# Mutational analysis of a minibinder against cytochrome c553

The target was cytochrome c553 from Gammaproteobacteria.

Target sequence: MHKWIYLLPLLVAAWGHQAKAADIEAGQAKAVVCAACHGVAGKAMLPNYPHLAGQQPAYLLKQLKAFKDGSRQEPLMAPFMVPLTEADMENLAAYYSSLR

Starting binder sequence: QSMLEQRVMQLEYLLSLLENPAYDNDPELKSMIMQMFIALMKHIFKDFIAQYNNKEAKKLKKKFKKAKKKGDAKEMMKIAKKLIKVVKKALAQ

Backbone model:
Amino acid sequence: MHKWIYLLPLLVAAWGHQAKAADIEAGQAKAVVCAACHGVAGKAMLPNYPHLAGQQPAYLLKQLKAFKDGSRQEPLMAPFMVPLTEADMENLAAYYSSLR
Amino acid sequence: QSMLEQRVMQLEYLLSLLENPAYDNDPELKSMIMQMFIALMKHIFKDFIAQYNNKEAKKLKKKFKKAKKKGDAKEMMKIAKKLIKVVKKALAQ
């Protein structure tokens, strides 16, 4: 008689994207507007645009909120922040953080 | 590249998205792109008119405000294409 010793493996919540799968897909759909500057895969082609791929989701969200409320200023990003909702920013952060 | 050159590149990209039928099935995304486009047009009008005092751009701005009030997306995009030509001509000199 074997006891099941269930050490359920601690699945480190090691998905580097802190969003649900639906949220990541929603973020990917809207990321098309960011791609001209930040690249299709979050790897910027020009030296003065940051890479977004693989950054921590909390950091990305903090920066998006800071651009939105004006506490971090970048005039080239300002028009793109206008329609973004909090859910949009969360989904974008989840998508970009999930990229390598 | 100047601020205006980069904004023109952004405008050309947003126009390409608005004209791409791949996005016709996502009205939320198209509405978001349209709002970004309108915001970008306002920045370009403000900066270009202040820097160049261009009479055609002032005329286009008035037409754009009317088209925006009517919700006439086709007219707004037509005006944007004209504005791109005007800005590029001024930057080339």

All structures and effects on binding described here came from computation, and none was measured experimentally.

## 1. Q6K and Y13R

Binder Gln6 hydrogen-bonded to target Tyr49 and touched Leu76, while binder Tyr13 bonded to the target's Val32 backbone and lay against Val32, Val33 and Ala36. The binder with Q6K and Y13R was predicted to bind about as avidly as its parent, the starting design, which was retained. Lys6 kept only target Leu76, and Arg13 bonded to the target's Ala36 backbone and touched Ala36 and Leu46. The new interactions may have offset those lost.

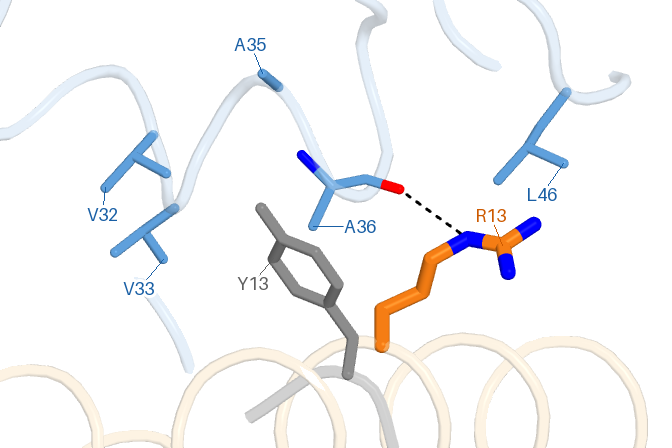
Y13R near target Val32, Val33, Ala36 and Leu46, with the old side chain gray, the new one orange and target residues blue. Only one of the repeated predictions is pictured each time, with dashes for its possible hydrogen bonds; the text counts only contacts that most of the models share.

## 2. M32F and M36I

Binder Met32 contacted target Lys30, Val33 and Pro83, and binder Met36 contacted target Val33, Phe80, Pro83 and Leu84. With M32F and M36I, predicted affinity rose, and this candidate became the parent. Phe32 kept the methionine's contacts and added target Leu84, which Ile36 gave up. An aromatic ring beside a compact branched residue probably filled this nonpolar patch better than two flexible methionines, although neither mutation was tested alone.

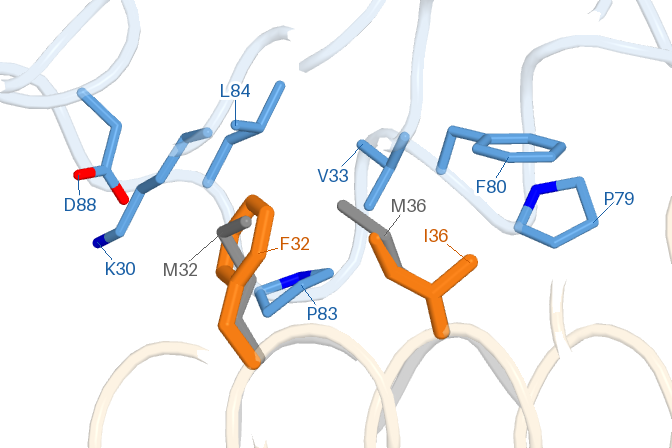
M32F and M36I with target Lys30, Val33, Phe80, Pro83 and Leu84.

## 3. F32I and Q35W

Binder Phe32 spanned target Lys30, Val33, Pro83 and Leu84, and binder Gln35 rested on that same proline. The F32I/Q35W variant was predicted to be strongly affinity-lowering and was discarded. Ile32 no longer reached target Val33 or Leu84, and Trp35 found no partner beyond Pro83. The smaller residue at position 32 plausibly left the patch underfilled.

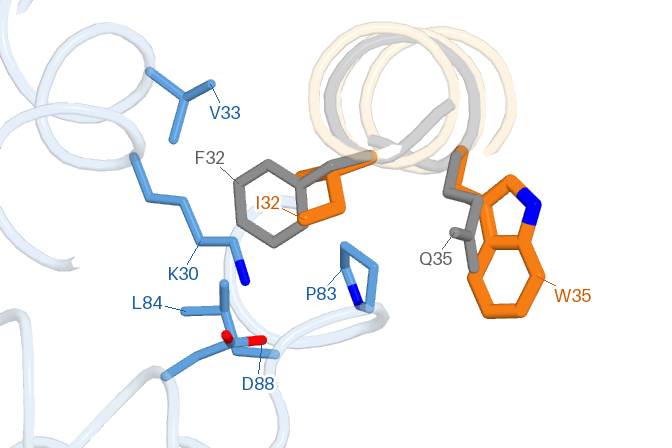
F32I and Q35W with target Lys30, Val33, Pro83 and Leu84.

## 4. Q6M and I33F

Q6M replaced the binder glutamine that bonded to target Tyr49, and I33F replaced an isoleucine that only grazed target Val33. The mutant was computed to be affinity-reducing and was not kept. Met6 touched only target Leu76, while binder Phe33 met target Val32 and Val33. The lost hydrogen bond or the added bulk could have been responsible, though candidate 1 had lost the same bond without a net penalty.

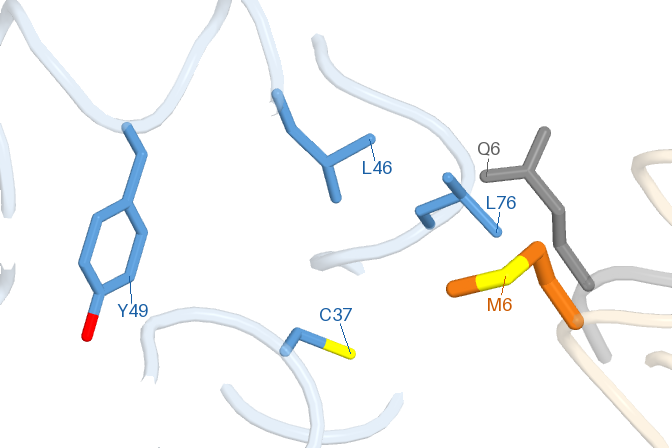
Q6M with target Cys37, Leu46, Tyr49 and Leu76.

## 5. Q6H and R7Q

Binder Gln6 engaged target Tyr49 and Leu76, and binder Arg7 donated a hydrogen bond to the target's Pro75 backbone. The binder with Q6H and R7Q was expected to bind more avidly than the parent, and replaced it. His6 preserved the glutamine's interactions and also packed against target Tyr49. Gln7 lost the backbone bond and only brushed target Leu76, while binder Leu14 regained a contact with target Phe80. Histidine may have helped by combining a polar group with a flat ring, but its contribution was not isolated.

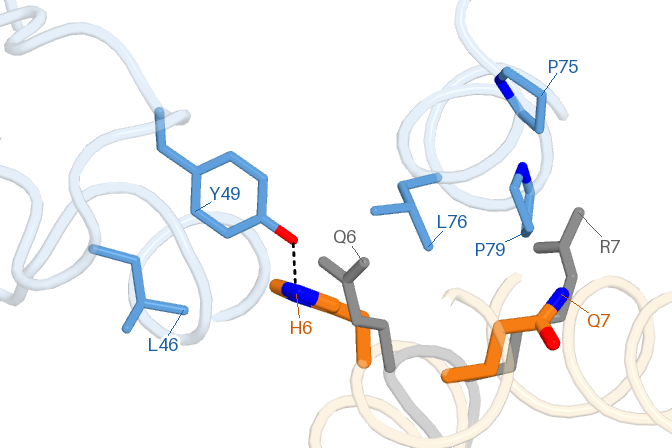
Q6H and R7Q with target Tyr49, Pro75 and Leu76.

## 6. Q35E and I36M

Binder Gln35 touched target Pro83, and binder Ile36 sat among target Val33, Phe80 and Pro83. When Q35E and I36M were introduced, predicted affinity fell sharply, so the parent stood. Glu35 stayed on target Pro83 and Met36 added Leu84, but binder Phe32 lost target Pro83 and binder Leu14 lost target Phe80. The longer methionine may have disturbed its neighbors, and a carboxylate may have been poorly suited to the nonpolar proline.

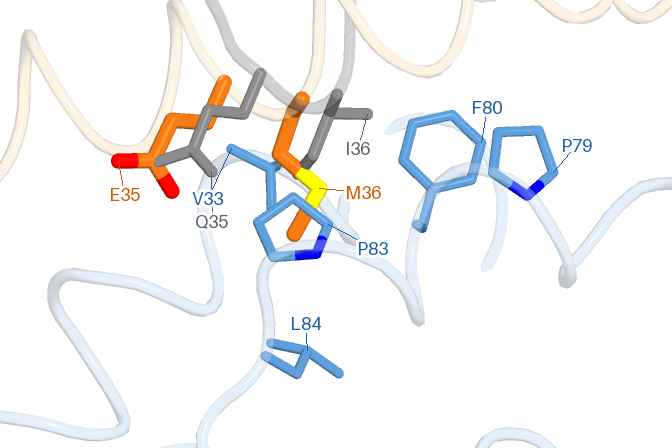
I36M and Q35E with target Val33, Phe80, Pro83 and Leu84.

## 7. M9Y and F32I

Binder Met9 made only glancing contact with target Cys37 and Leu46, whereas binder Phe32 covered target Lys30, Val33, Pro83 and Leu84. The M9Y/F32I variant was modelled as strongly affinity-lowering and was set aside. Tyr9 touched target Ala36 and bonded to its backbone, and binder Glu28 formed a salt bridge with target Lys30. However, Ile32 again lost target Val33 and Leu84, and the parallel with candidate 3 suggested that this loss outweighed the polar gains.

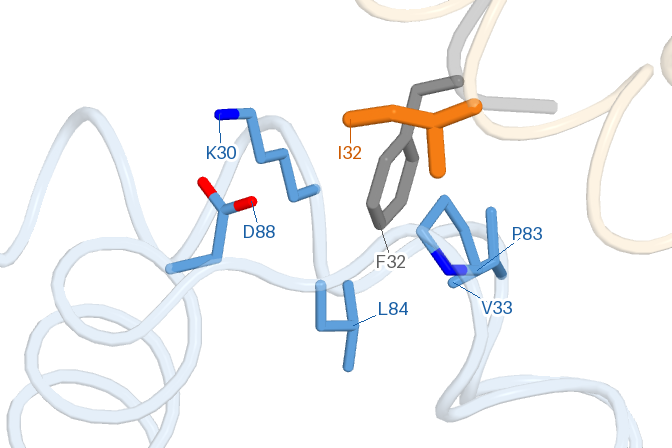
F32I with target Lys30, Val33, Pro83, Leu84 and Asp88.

## 8. Q10M and L17V

Binder Gln10 bonded to the target's Leu76 backbone and touched Cys37 and Phe80, while binder Leu17 covered target Val32 and Val33. Prediction classed the Q10M/L17V mutant as affinity-reducing, and it was dropped. Met10 contacted target Cys37, Leu76 and Phe80 but could not supply the hydrogen bond. Val17 fell short of target Val33, which binder Tyr13 also lost. Either the missing bond or the thinner packing could have explained the decline.

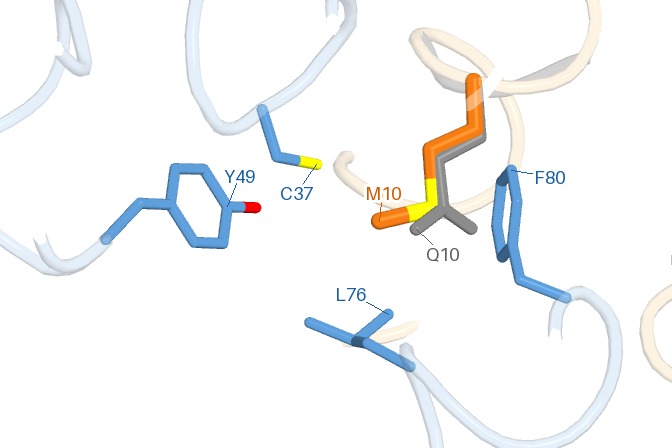
Q10M with target Cys37, Tyr49, Leu76 and Phe80.

## 9. I33A and H43S

Binder Ile33 lay just within reach of target Val33, and binder His43 leaned on target Pro79. The binder with I33A and H43S was predicted to bind less avidly than the parent, which was kept. Ala33 still grazed target Val33, but Ser43 scarcely reached target Pro79. Shortening these side chains probably removed useful cover from the proline and may have loosened the binder's own packing.

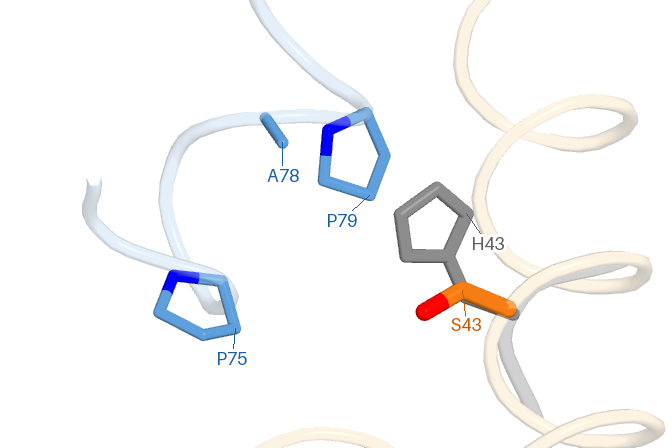
H43S with target Pro75, Ala78 and Pro79.

## 10. H6L and Y13W

Binder His6 bonded to target Tyr49 and packed against it and Leu76. Binder Tyr13 bonded to the target's Val32 backbone and touched Val33 and Ala36. With H6L and Y13W, computed affinity fell, and neither was adopted. Trp13 kept the tyrosine's interactions and added target Ala35, whereas Leu6 retained only target Leu76. The loss of Tyr49, apparently uncompensated here, was a plausible cause, though the larger indole could also have contributed.

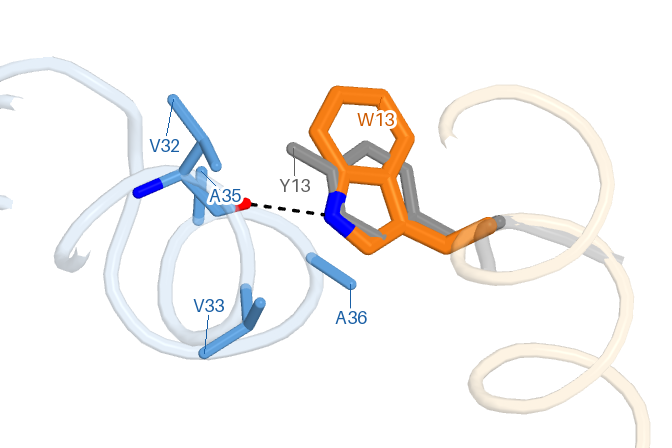
Y13W with target Val32, Val33, Ala35 and Ala36.

## 11. Q7I and L17V

Binder Gln7 skimmed target Leu76, and binder Leu17 lay across target Val32 and Val33. The Q7I/L17V variant was predicted to be affinity-lowering and was rejected. Ile7 remained peripheral, but binder Gln10 lost its bond to target Leu76. As in candidate 8, binder Val17 and Tyr13 both lacked contact with target Val33, suggesting that valine was too short for this position.

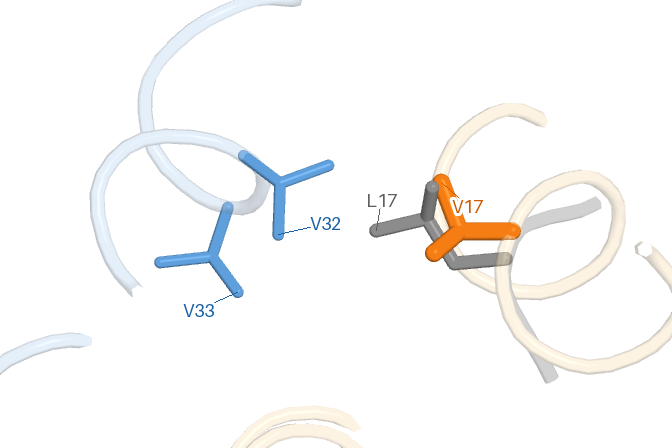
L17V with target Val32 and Val33.

## 12. I36M and H43Y

I36M altered the binder residue seated on target Val33, Phe80 and Pro83, and H43Y altered the one on target Pro79. The mutant's predicted class was affinity-reducing, leaving the parent unchanged. Met36 added target Leu84 and Tyr43 added target Ala78. Yet binder Phe32 again lost target Pro83, and binder Leu14 lost target Phe80. This repeat of candidate 6 suggested that methionine gained its extra contact at its neighbors' expense.

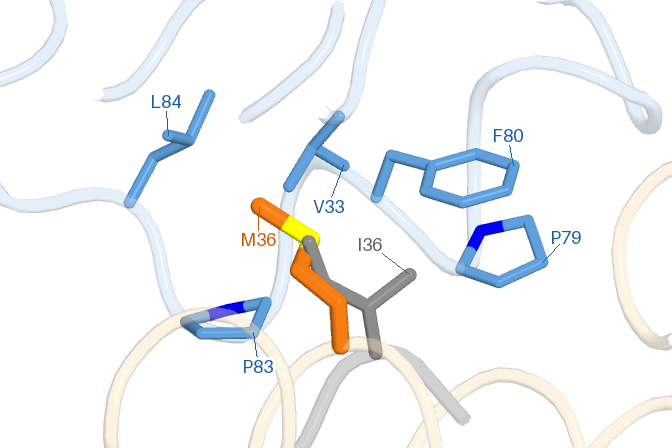
I36M with target Val33, Phe80, Pro83 and Leu84.

## 13. Q1M and F32L

Binder Gln1, at the amino terminus, had no stable target contact, while binder Phe32 met target Lys30, Val33, Pro83 and Leu84. The binder with Q1M and F32L was expected to bind less avidly than the parent and was not carried forward. Like isoleucine, Leu32 kept only target Lys30 and Pro83. Hydrophobicity alone therefore seemed insufficient without the ring's reach.

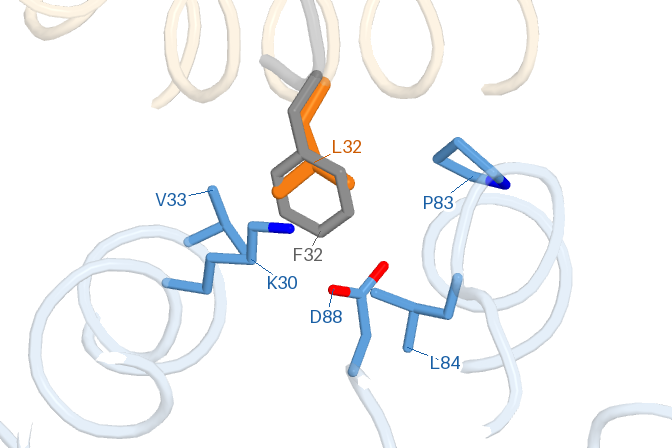
F32L with target Lys30, Val33, Pro83 and Leu84.

## 14. L14F and L17F

On the binder's first helix, Leu14 touched target Phe80, and Leu17 touched target Val32 and Val33. With L14F and L17F, modelled affinity fell steeply, and the parent was retained. Phe14 added target Val33, Phe17 lost it, and binder Leu29 parted from target Lys30. Two rings a helical turn apart may have crowded a region that leucines fitted well.

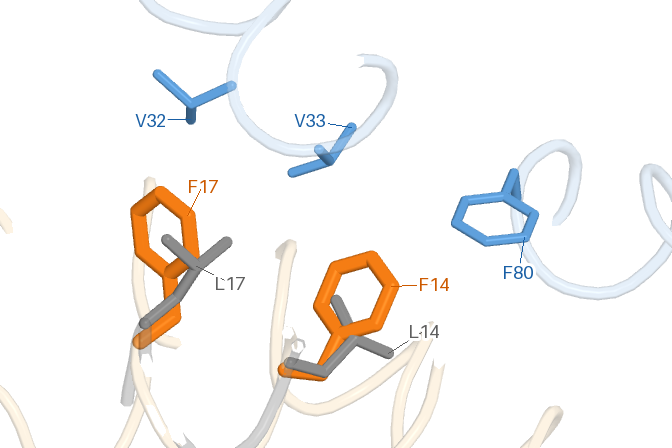
L14F and L17F with target Val32, Val33 and Phe80.

## 15. L29F and H43Q

On the binder's second helix, Leu29 rested against target Lys30, and His43 against target Pro79. The L29F/H43Q variant was computed to be strongly affinity-lowering and was discarded. Phe29 contacted target Val33 instead, and Gln43 contacted target Leu46. This exchange of partners suggested that the binder had shifted to a less favorable placement, though which mutation moved it was unresolved.

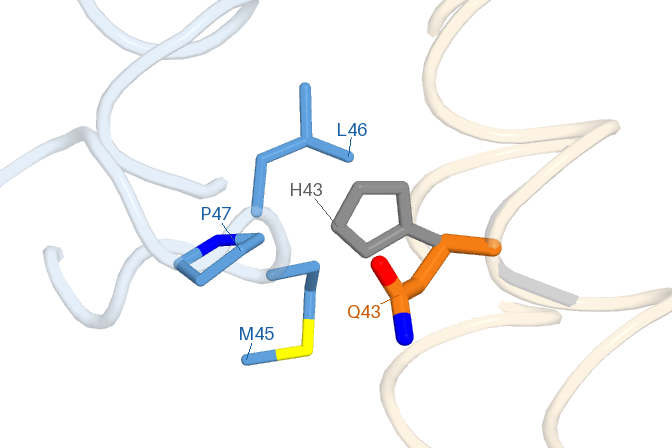
H43Q with target Met45, Leu46 and Pro47, with the parent superimposed on the new pose.

## 16. Q7I and F32Y

Binder Gln7 lightly touched target Leu76, and binder Phe32 lay against target Lys30, Val33, Pro83 and Leu84. Prediction classed the Q7I/F32Y mutant as affinity-reducing, and it was not kept. Tyr32 preserved the ring's contacts and added a bond to the target's Lys30 backbone. Ile7 stayed marginal, but as in candidate 11, binder Gln10 lost its bond to target Leu76 and binder Leu14 lost target Phe80. The penalty may thus have come indirectly from Q7I, leaving tyrosine's own effect uncertain.

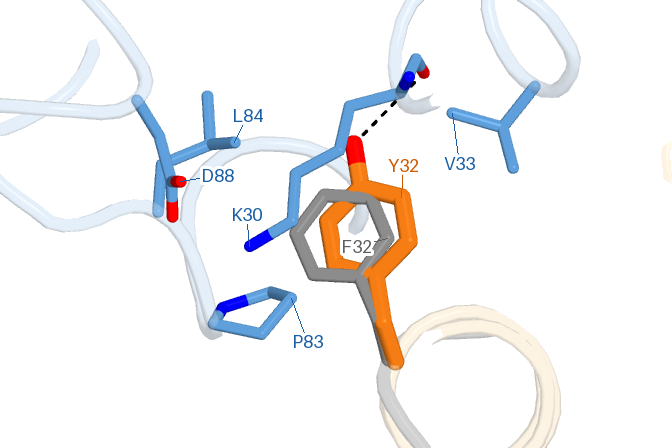
F32Y with target Lys30, Val33, Pro83 and Leu84.

## 17. M9A and Q35R

Binder Met9 grazed target Cys37 and Leu46, and binder Gln35 contacted target Pro83. The binder with M9A and Q35R was predicted to bind less avidly than the parent, which remained in place. Ala9 made no stable contact, and Arg35 still touched target Pro83. These small contact changes did not clearly explain the result.

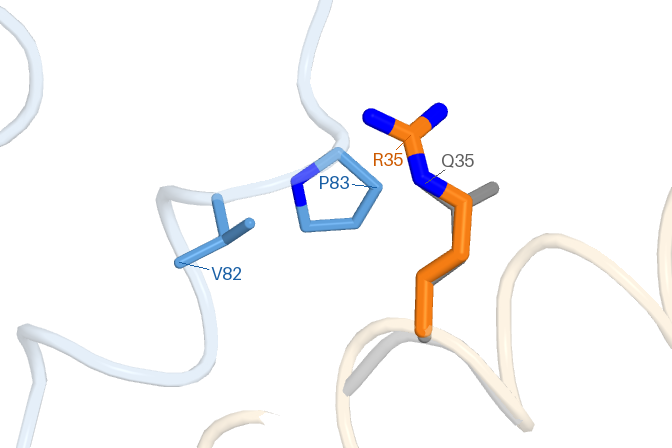
Q35R with target Val82 and Pro83.

## 18. Q1M and M9F

Binder Gln1 had no persistent partner, and binder Met9 only skirted target Cys37 and Leu46. With Q1M and M9F, predicted affinity rose, and both mutations were adopted. Met1 likewise lacked a stable contact, whereas Phe9 settled against target Ala36. The added nonpolar packing was the likelier cause, although it was not isolated. Tyrosine had reached the same alanine in candidate 7, where F32I may have masked any benefit.

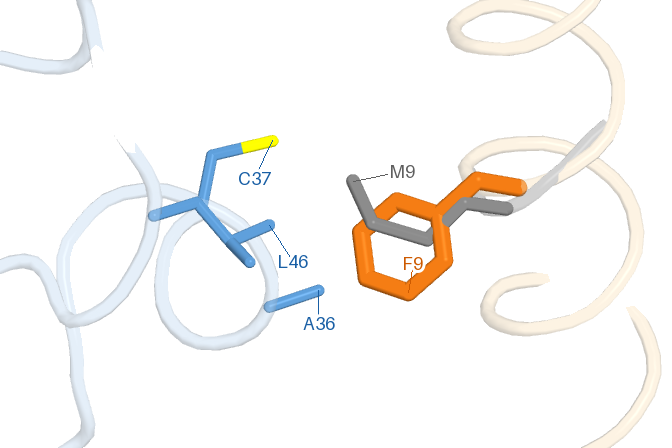
M9F with target Ala36, Cys37 and Leu46.

## Final design and target preferences

Candidate 18 was the best design overall, carrying Q1M, Q6H, R7Q, M9F, M32F and M36I. It was predicted to bind far better than the starting design, and its interface was modelled with confidence.

Final binder sequence: MSMLEHQVFQLEYLLSLLENPAYDNDPELKSFIMQIFIALMKHIFKDFIAQYNNKEAKKLKKKFKKAKKKGDAKEMMKIAKKLIKVVKKALAQ

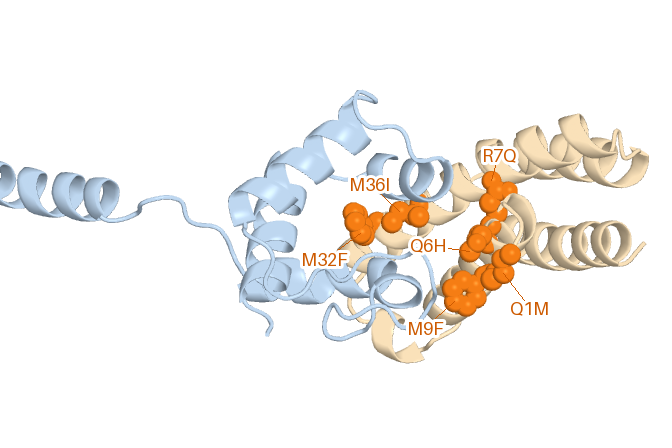
The final complex, with the target pale blue, the binder pale orange and side chains that differ from the start as orange spheres.

The predictions favored a largely nonpolar face built from two binder helices, although the paired mutations left each positional preference an inference. On the second helix, they favored an aromatic Phe32 spanning target Lys30, Val33, Pro83 and Leu84, beside a compact Ile36. Binder Leu29, an uncharged Gln35 and the His43 ring covered target Lys30, Pro83 and Pro79, respectively.

On the first helix, they favored a ring at position 9 against target Ala36, and medium-sized leucines at 14 and 17 against target Phe80, Val32 and Val33. Hydrogen-bonding side chains completed this face, joining binder His6 to target Tyr49, Gln10 to the target's Leu76 backbone and Tyr13 to the target's Val32 backbone.

The predictions disfavored candidates with isoleucine or leucine at binder position 32, methionine at 36 beside Phe32, valine at 17, isoleucine at 7, or paired phenylalanines at 14 and 17. Candidates with methionine or leucine at 6, or with any tested replacement of Gln35 or His43, also fared worse. An added contact or hydrogen bond seldom improved predicted binding when neighboring packing was lost with it.